# Mutating a minibinder against an Aquificota HEPN protein

Our target was a HEPN domain-containing protein from Aquificota.

Target sequence: MPSFKDFEKIADCLEEQSRIFPQSQREVALRRAISTIYYGVFWELRDRLRKRGHKIRERQPHSKILKILSTDFPEIHPLMEELKRWRELADYQSNWKPDLKKFLQVKYLAKLILEGV

Starting minibinder: MIYQTGRIYKSNGKVTVIFTVDDDVPDEELEGIPLVMAVTIESEDDIDKALELVKEKYGFTLTKEQVKIIIVQ

Structure prediction before any mutation:
Amino acid sequence: MPSFKDFEKIADCLEEQSRIFPQSQREVALRRAISTIYYGVFWELRDRLRKRGHKIRERQPHSKILKILSTDFPEIHPLMEELKRWRELADYQSNWKPDLKKFLQVKYLAKLILEGV
Amino acid sequence: MIYQTGRIYKSNGKVTVIFTVDDDVPDEELEGIPLVMAVTIESEDDIDKALELVKEKYGFTLTKEQVKIIIVQ
Repeated sequence: MPSFKDFEKIADCLEEQSRIFPQSQREVALRRAISTIYYGVFWELRDRLRKRGHKIRERQPHSKILKILSTDFPEIHPLMEELKRWRELADYQSNWKPDLKKFLQVKYLAKLILEGV
Repeated sequence: MIYQTGRIYKSNGKVTVIFTVDDDVPDEELEGIPLVMAVTIESEDDIDKALELVKEKYGFTLTKEQVKIIIVQ
């Protein structure tokens, strides 16, 4: 099963390669890199929470993970909500502009989340 | 100049403020700046305590004039 480290490696490669792309392609690569970090955290949390005995179905697992965090990891829940906000911006907000600063903030947020679960 | 945006999340009786670097901060000023800072406070009204905790936890000083606060939800 892919770990967060696998997702992080791919996200890092996307960011590195984005530096030589034209601006529009660089934006796509950075948006994908940010989204990839989000899913890396999601996969890792799902695995860790399942190992703790939580039942997380393959359907609608995002909301279940957030509910478990709100109950069992209340200091982590807002961090995951913030990470979800970054992913939604990267995936859906055409006016939002990604850059290296934003990517690094997303990676640091991911680190904070995974250190606490 | 606004350096950070603090987003307030209220969850299960706890209030977390998450500070991220504002878009207006130039890339060359990012070295040495904590990219994400998170602290827990008793009430969303206690921004002074949040700034004090940021200084204690991260060693980084922010004033009220340097931050923009957004309450989430």

Every structure here, and every gain, loss or tie, was computed rather than measured.

## V21I

The first candidate carried V21I, on the binder's second strand, and predicted affinity increased. Valine had made a backbone hydrogen bond to target Q105. Isoleucine kept that bond and also settled against target K101 and Q105, so its extra carbon probably helped by reaching the nonpolar stretches of those long side chains. This candidate became the current lead.

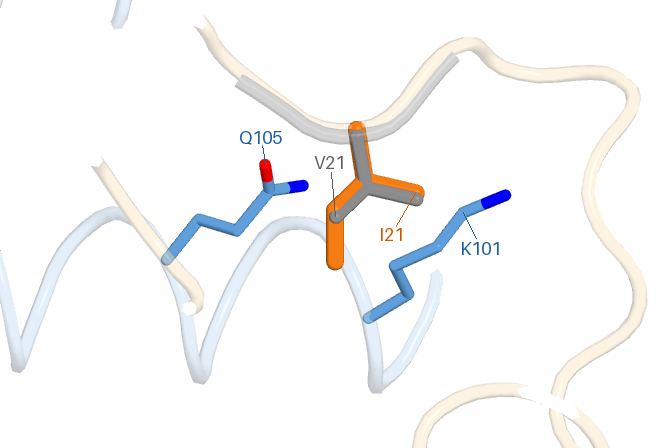
V21I beside target K101 and Q105, with the old side chain in gray, the new one in orange and target residues in blue. Dashes in these pictures mark polar contacts in a single prediction; only those that persist from model to model count as bonds in the text.

## T16V

Next came T16V, on the same strand, and the calculation favored it. Both threonine and valine rested on target P78. They are nearly the same shape, so replacing a hydroxyl with a methyl plausibly gave the proline ring a better nonpolar partner.

Nearby, binder S11 gained a hydrogen bond and packing with target H77, and binder K14 met target P74, while binder R7 lost its salt bridge to target E82. T16V was carried forward.

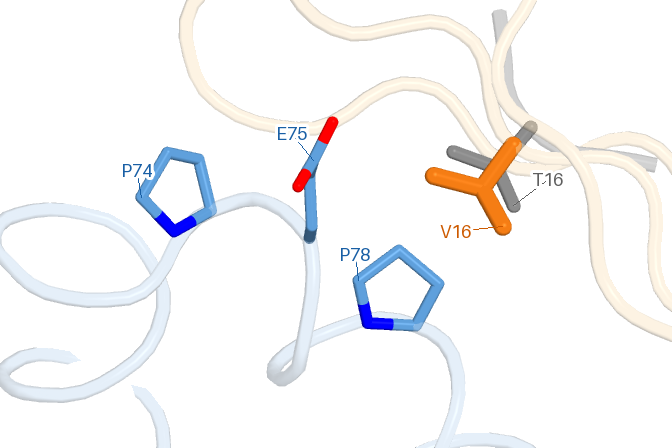
T16V with target P74, E75 and P78.

## V36Q

With V36Q, in a binder loop, predicted affinity was far lower. Valine had nestled among target Q105, Y108, L109 and L112, and glutamine kept all of these except L112. The likely cost was placing a polar amide on a largely hydrophobic patch of helix. The current lead kept its valine.

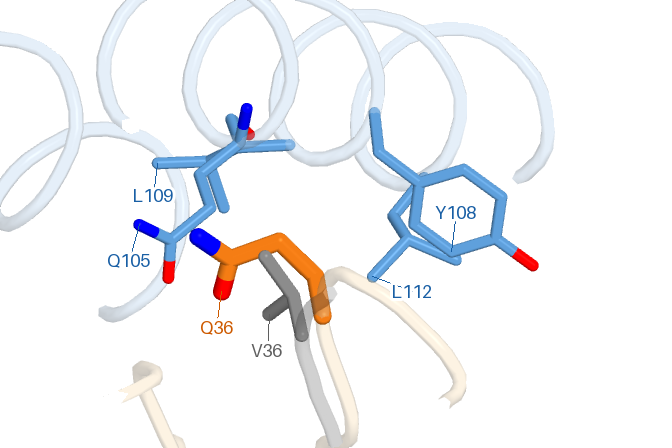
V36Q with target Q105, Y108, L109 and L112.

## V16T and I21P

This candidate combined V16T and I21P on the second strand, and it was strongly disfavored by the calculation. Threonine still lay against target P78. Proline, however, only grazed target Q105, giving up isoleucine's packing and backbone hydrogen bond. Binder S11, T20 and V36 also lost packing with target H77, W86 and Q105, respectively, although binder R7 regained its salt bridge.

V16T undid an earlier gain, and proline, which lacks a backbone NH, may have disturbed the strand as well. Neither mutation was kept.

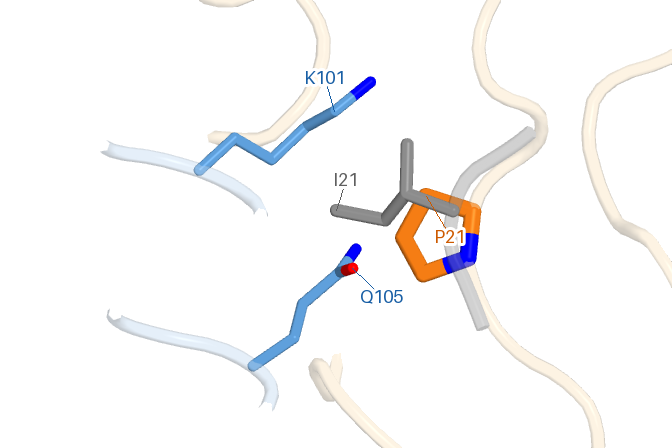
I21P with target K101 and Q105.

## D27E

The loop mutation D27E left predicted affinity essentially unchanged. Aspartate had made no lasting contact with the target, and the longer glutamate merely brushed target L100 and K101. That was apparently too little to matter, and the current lead stood.

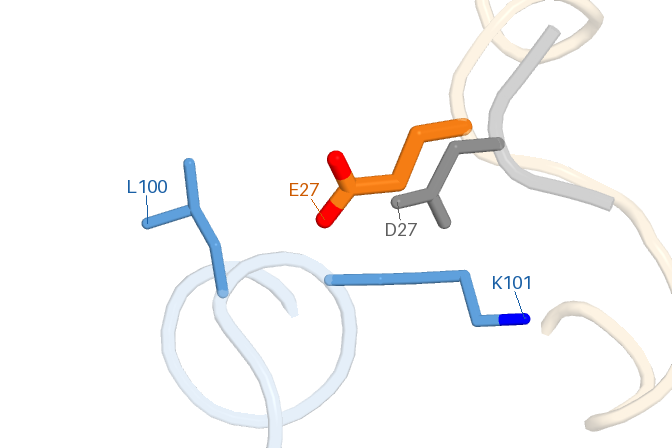
D27E with target L100 and K101.

## D22P

D22P, just past the second strand, was neutral in the calculation. Aspartate had hydrogen-bonded to target K101 through its backbone, and proline did the same, which may explain why the side chain could be exchanged. The salt bridge from binder R7 to target E82 reappeared, with no net benefit. The mutation was not adopted.

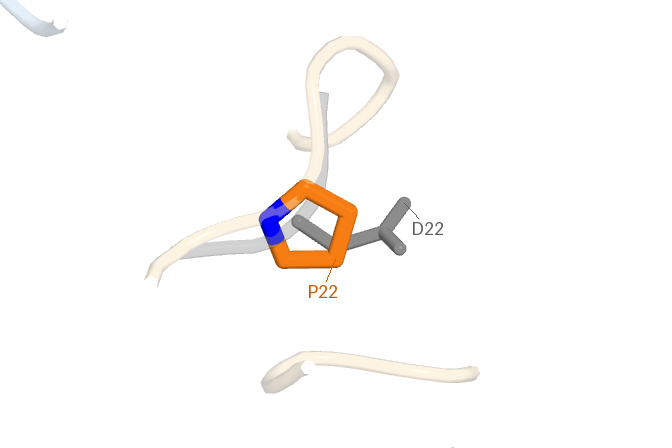
D22P, with no target residue near enough to be drawn.

## S11L

When S11L was placed on the first strand, predicted affinity decreased sharply. Serine had hydrogen-bonded to target H77 while fitting against both H77 and P78. Leucine touched target P74 and H77, but its side chain could offer no hydrogen bond. Binder K14 also lost contact with target P74, while binder R7 recovered its salt bridge. This spot seemed to suit a small polar group, and serine stayed.

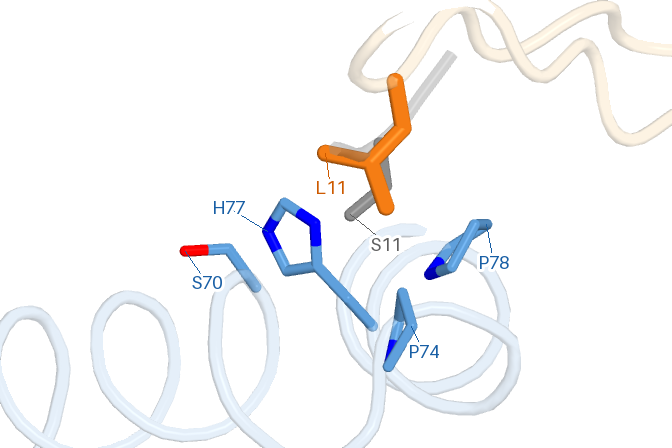
S11L with target S70, P74, H77 and P78.

## I21V

I21V restored the starting residue on the second strand, and it was expected to reduce affinity. Valine held on to target K101 and to the backbone hydrogen bond with target Q105, but no longer packed against that glutamine. This supported the idea that isoleucine's extra reach mattered, and the current lead retained it.

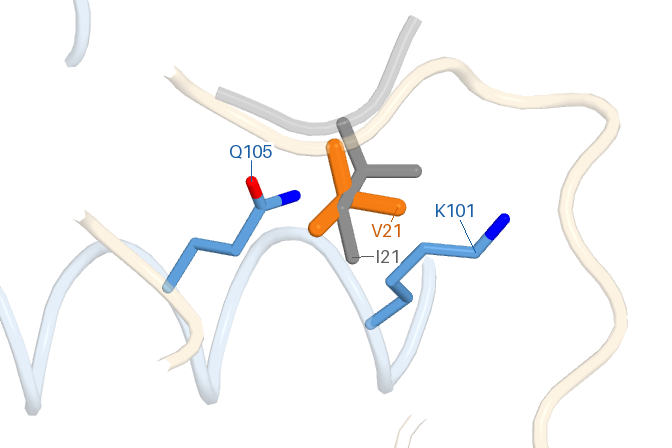
I21V with target K101 and Q105.

## V16L

The calculation strongly disfavored V16L, on the second strand. Valine had rested on target P78, and leucine reached both P78 and L79, so the contacts alone did not explain the drop. Perhaps the compact, beta-branched valine suited the strand and the available space better. Leucine was set aside.

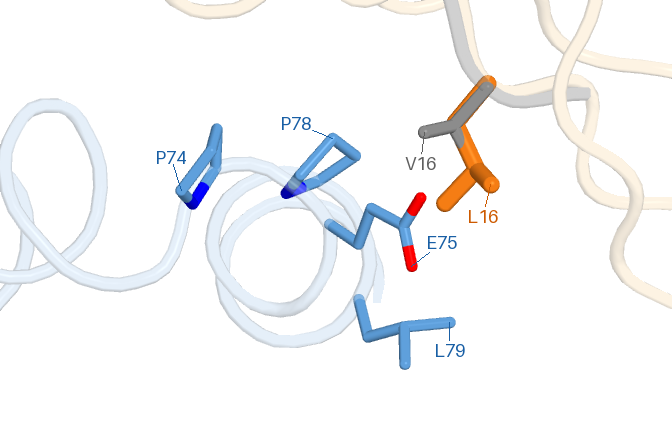
V16L with target P74, E75, P78 and L79.

## R7E and K14L

R7E on the first strand came together with K14L on the second, and predicted affinity was much lower. In the current lead, binder R7 lay against target R85 despite their like charges, and binder K14 lay against target P74 and E75. The candidate could not be placed reliably on the target, leaving no new contacts to interpret.

Glutamate near an arginine might sound attractive, but the pair also removed a positive charge near target E75. The two effects could not be separated, and both mutations were dropped.

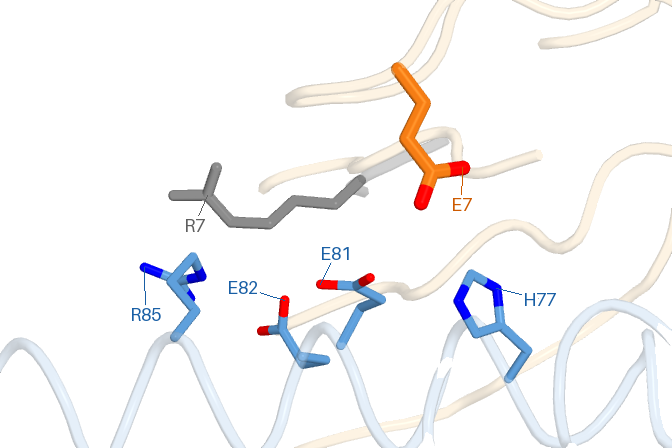
R7E, laid onto the earlier design's pose, with target H77, E81, E82 and R85.

## Y3R and D45N

Two loop mutations, Y3R and D45N, were together expected to enhance affinity. Neither position had a persistent contact with the target before or after, so contacts offered no explanation. The pair made the binder's net charge more positive, which might have altered long-range electrostatics or the binder's own fold. Neither could be credited alone, and both entered the current lead.

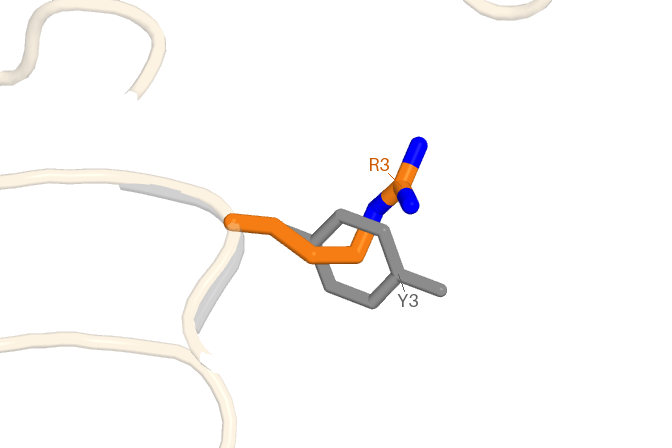
Y3R, with no target residue close enough to be shown.

## I18V

With I18V, on the second strand, predicted affinity decreased. Isoleucine had spanned target P78, L79 and E82, whereas valine reached only L79. Binder K14 also slipped away from target E75. The shorter side chain probably left this stretch of helix less well covered, and isoleucine remained.

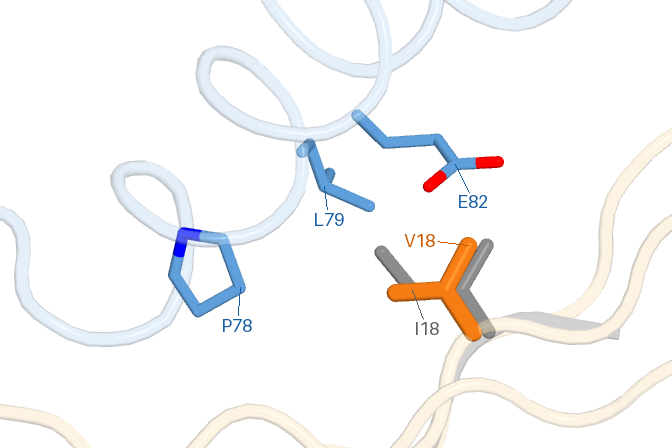
I18V with target P78, L79 and E82.

## I21V and L35R

A candidate pairing I21V on the second strand with L35R in a loop was heavily disfavored by the calculation. Binder I21 had engaged target K101 and Q105, while binder L35 had leaned on target L104, Q105 and Y108. After the mutations, no dependable binding arrangement emerged. A charged arginine plausibly fitted poorly on that largely nonpolar surface, though it was not tried alone. The current lead was unchanged.

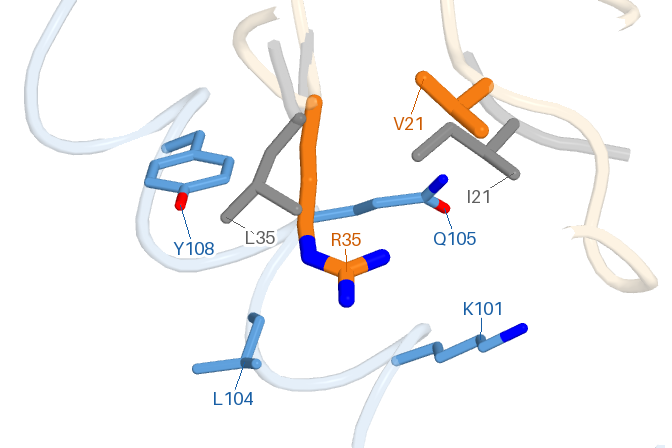
L35R and I21V with target K101, L104, Q105 and Y108.

## I21V alongside R3 and N45

I21V was then made by itself in the current lead, and predicted affinity was lower. Valine still touched target K101, but both the packing and the backbone hydrogen bond with target Q105 disappeared, and binder L35 lost target Y108. The decrease was milder than for the preceding pair, suggesting that L35R had added a cost of its own. Isoleucine was kept.

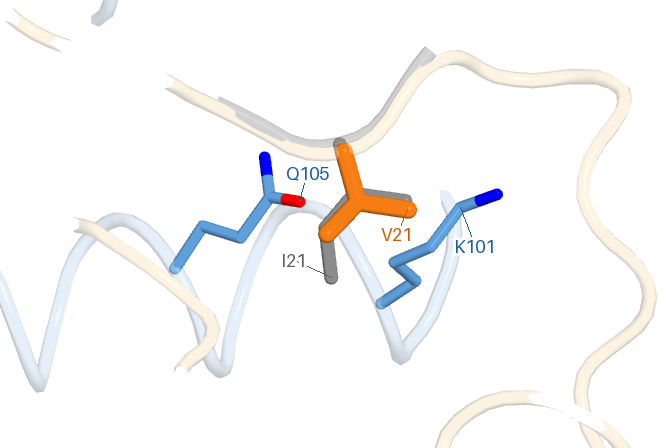
I21V beside target K101 and Q105.

## V16F

V16F put an aromatic ring on the second strand, and the calculation disfavored it. Where valine had met target P78, phenylalanine also spread over P74 and E75. Meanwhile, binder K14 lost its contacts with those same residues, and binder T40 lost a hydrogen bond to target E75. The ring seemed to gain its contacts at its neighbors' expense. It fared less badly than leucine had, so size was probably only part of the story. Valine stayed.

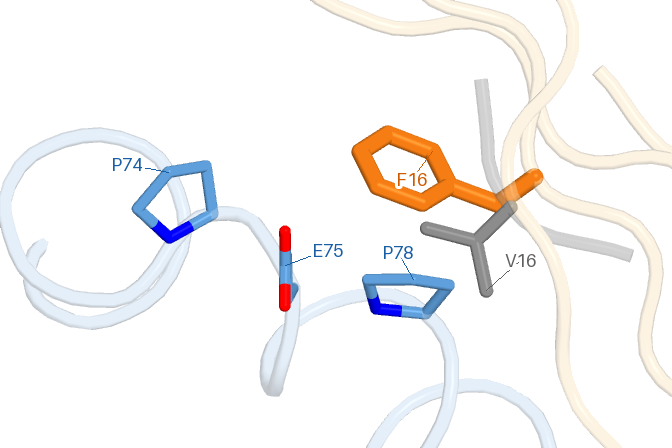
V16F with target P74, E75 and P78.

## T40H

On the third strand, T40H decreased predicted affinity. Threonine had both touched target E75 and hydrogen-bonded to it. Histidine stayed in contact but lost the bond, and binder K14 lost its packing on that glutamate. The short hydroxyl was probably better placed for the carboxylate than the ring was, and T40H was not kept.

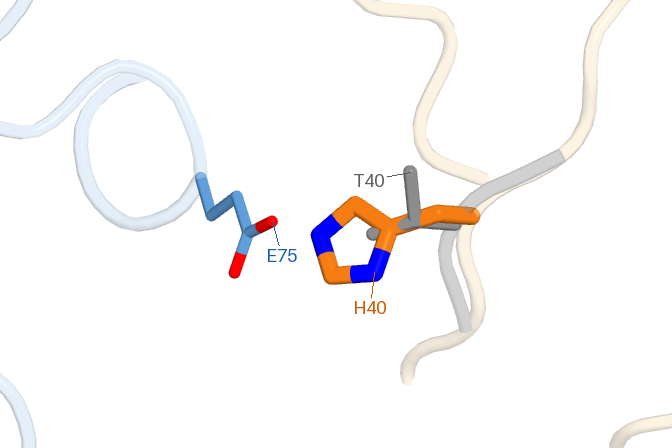
T40H with target E75.

## R7F

R7F, on the first strand, was expected to reduce affinity greatly. Arginine had lain against target R85, whereas phenylalanine only skimmed target E82 and R85. Farther away, binder T20 lost its packing with target W86, as did binder I21 with target Q105. A long, flexible, polar side chain may have suited this charged surface better than a rigid ring. Arginine was retained.

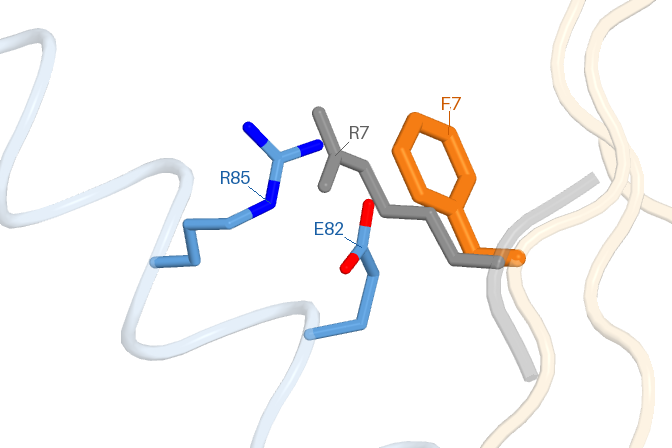
R7F with target E82 and R85.

## V21I, T16V, Y3R and D45N together

The best design overall carried V21I, T16V, Y3R and D45N. Its predicted affinity was far higher than that of the starting minibinder, and its interface was modelled with confidence.

Final sequence: MIRQTGRIYKSNGKVVVIFTIDDDVPDEELEGIPLVMAVTIESENDIDKALELVKEKYGFTLTKEQVKIIIVQ

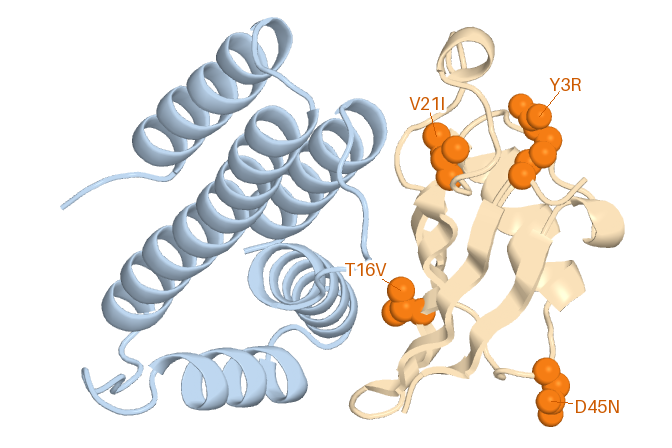
The whole final complex, with the target in pale blue, the binder in pale orange and side chains that differ from the start as orange spheres.

So what did this target want from a binder? Around target P78 and L79, the predictions favored beta-branched hydrophobic residues of the appropriate length: valine at binder position 16 and isoleucine at 18. They also favored isoleucine at 21, against target K101 and Q105, and nonpolar binder L35 and V36 over the target patch containing L104, Y108, L109 and L112.

Among the polar contacts, they favored small hydroxyl side chains, with binder S11 bonding to target H77 and binder T40 to target E75. Arginine was preferred at binder position 7, although its salt bridge came and went without tracking the outcomes. The modelled interface also drew on binder Y9 at target E82, binder N12 at the backbone of target S70 and T71, binder K14 at target P74 and E75, binder T20 at target W86, and the binder loop from D22 to L30 at target K101 and K102, though the side-chain preferences there were little explored.

The predictions argued against polar or charged residues on the hydrophobic patch, shorter side chains at binder positions 18 and 21, bulkier ones at 11, 16 and 40, and phenylalanine at 7. They favored side chains that fitted their own site while leaving their neighbors' packing and hydrogen bonds intact.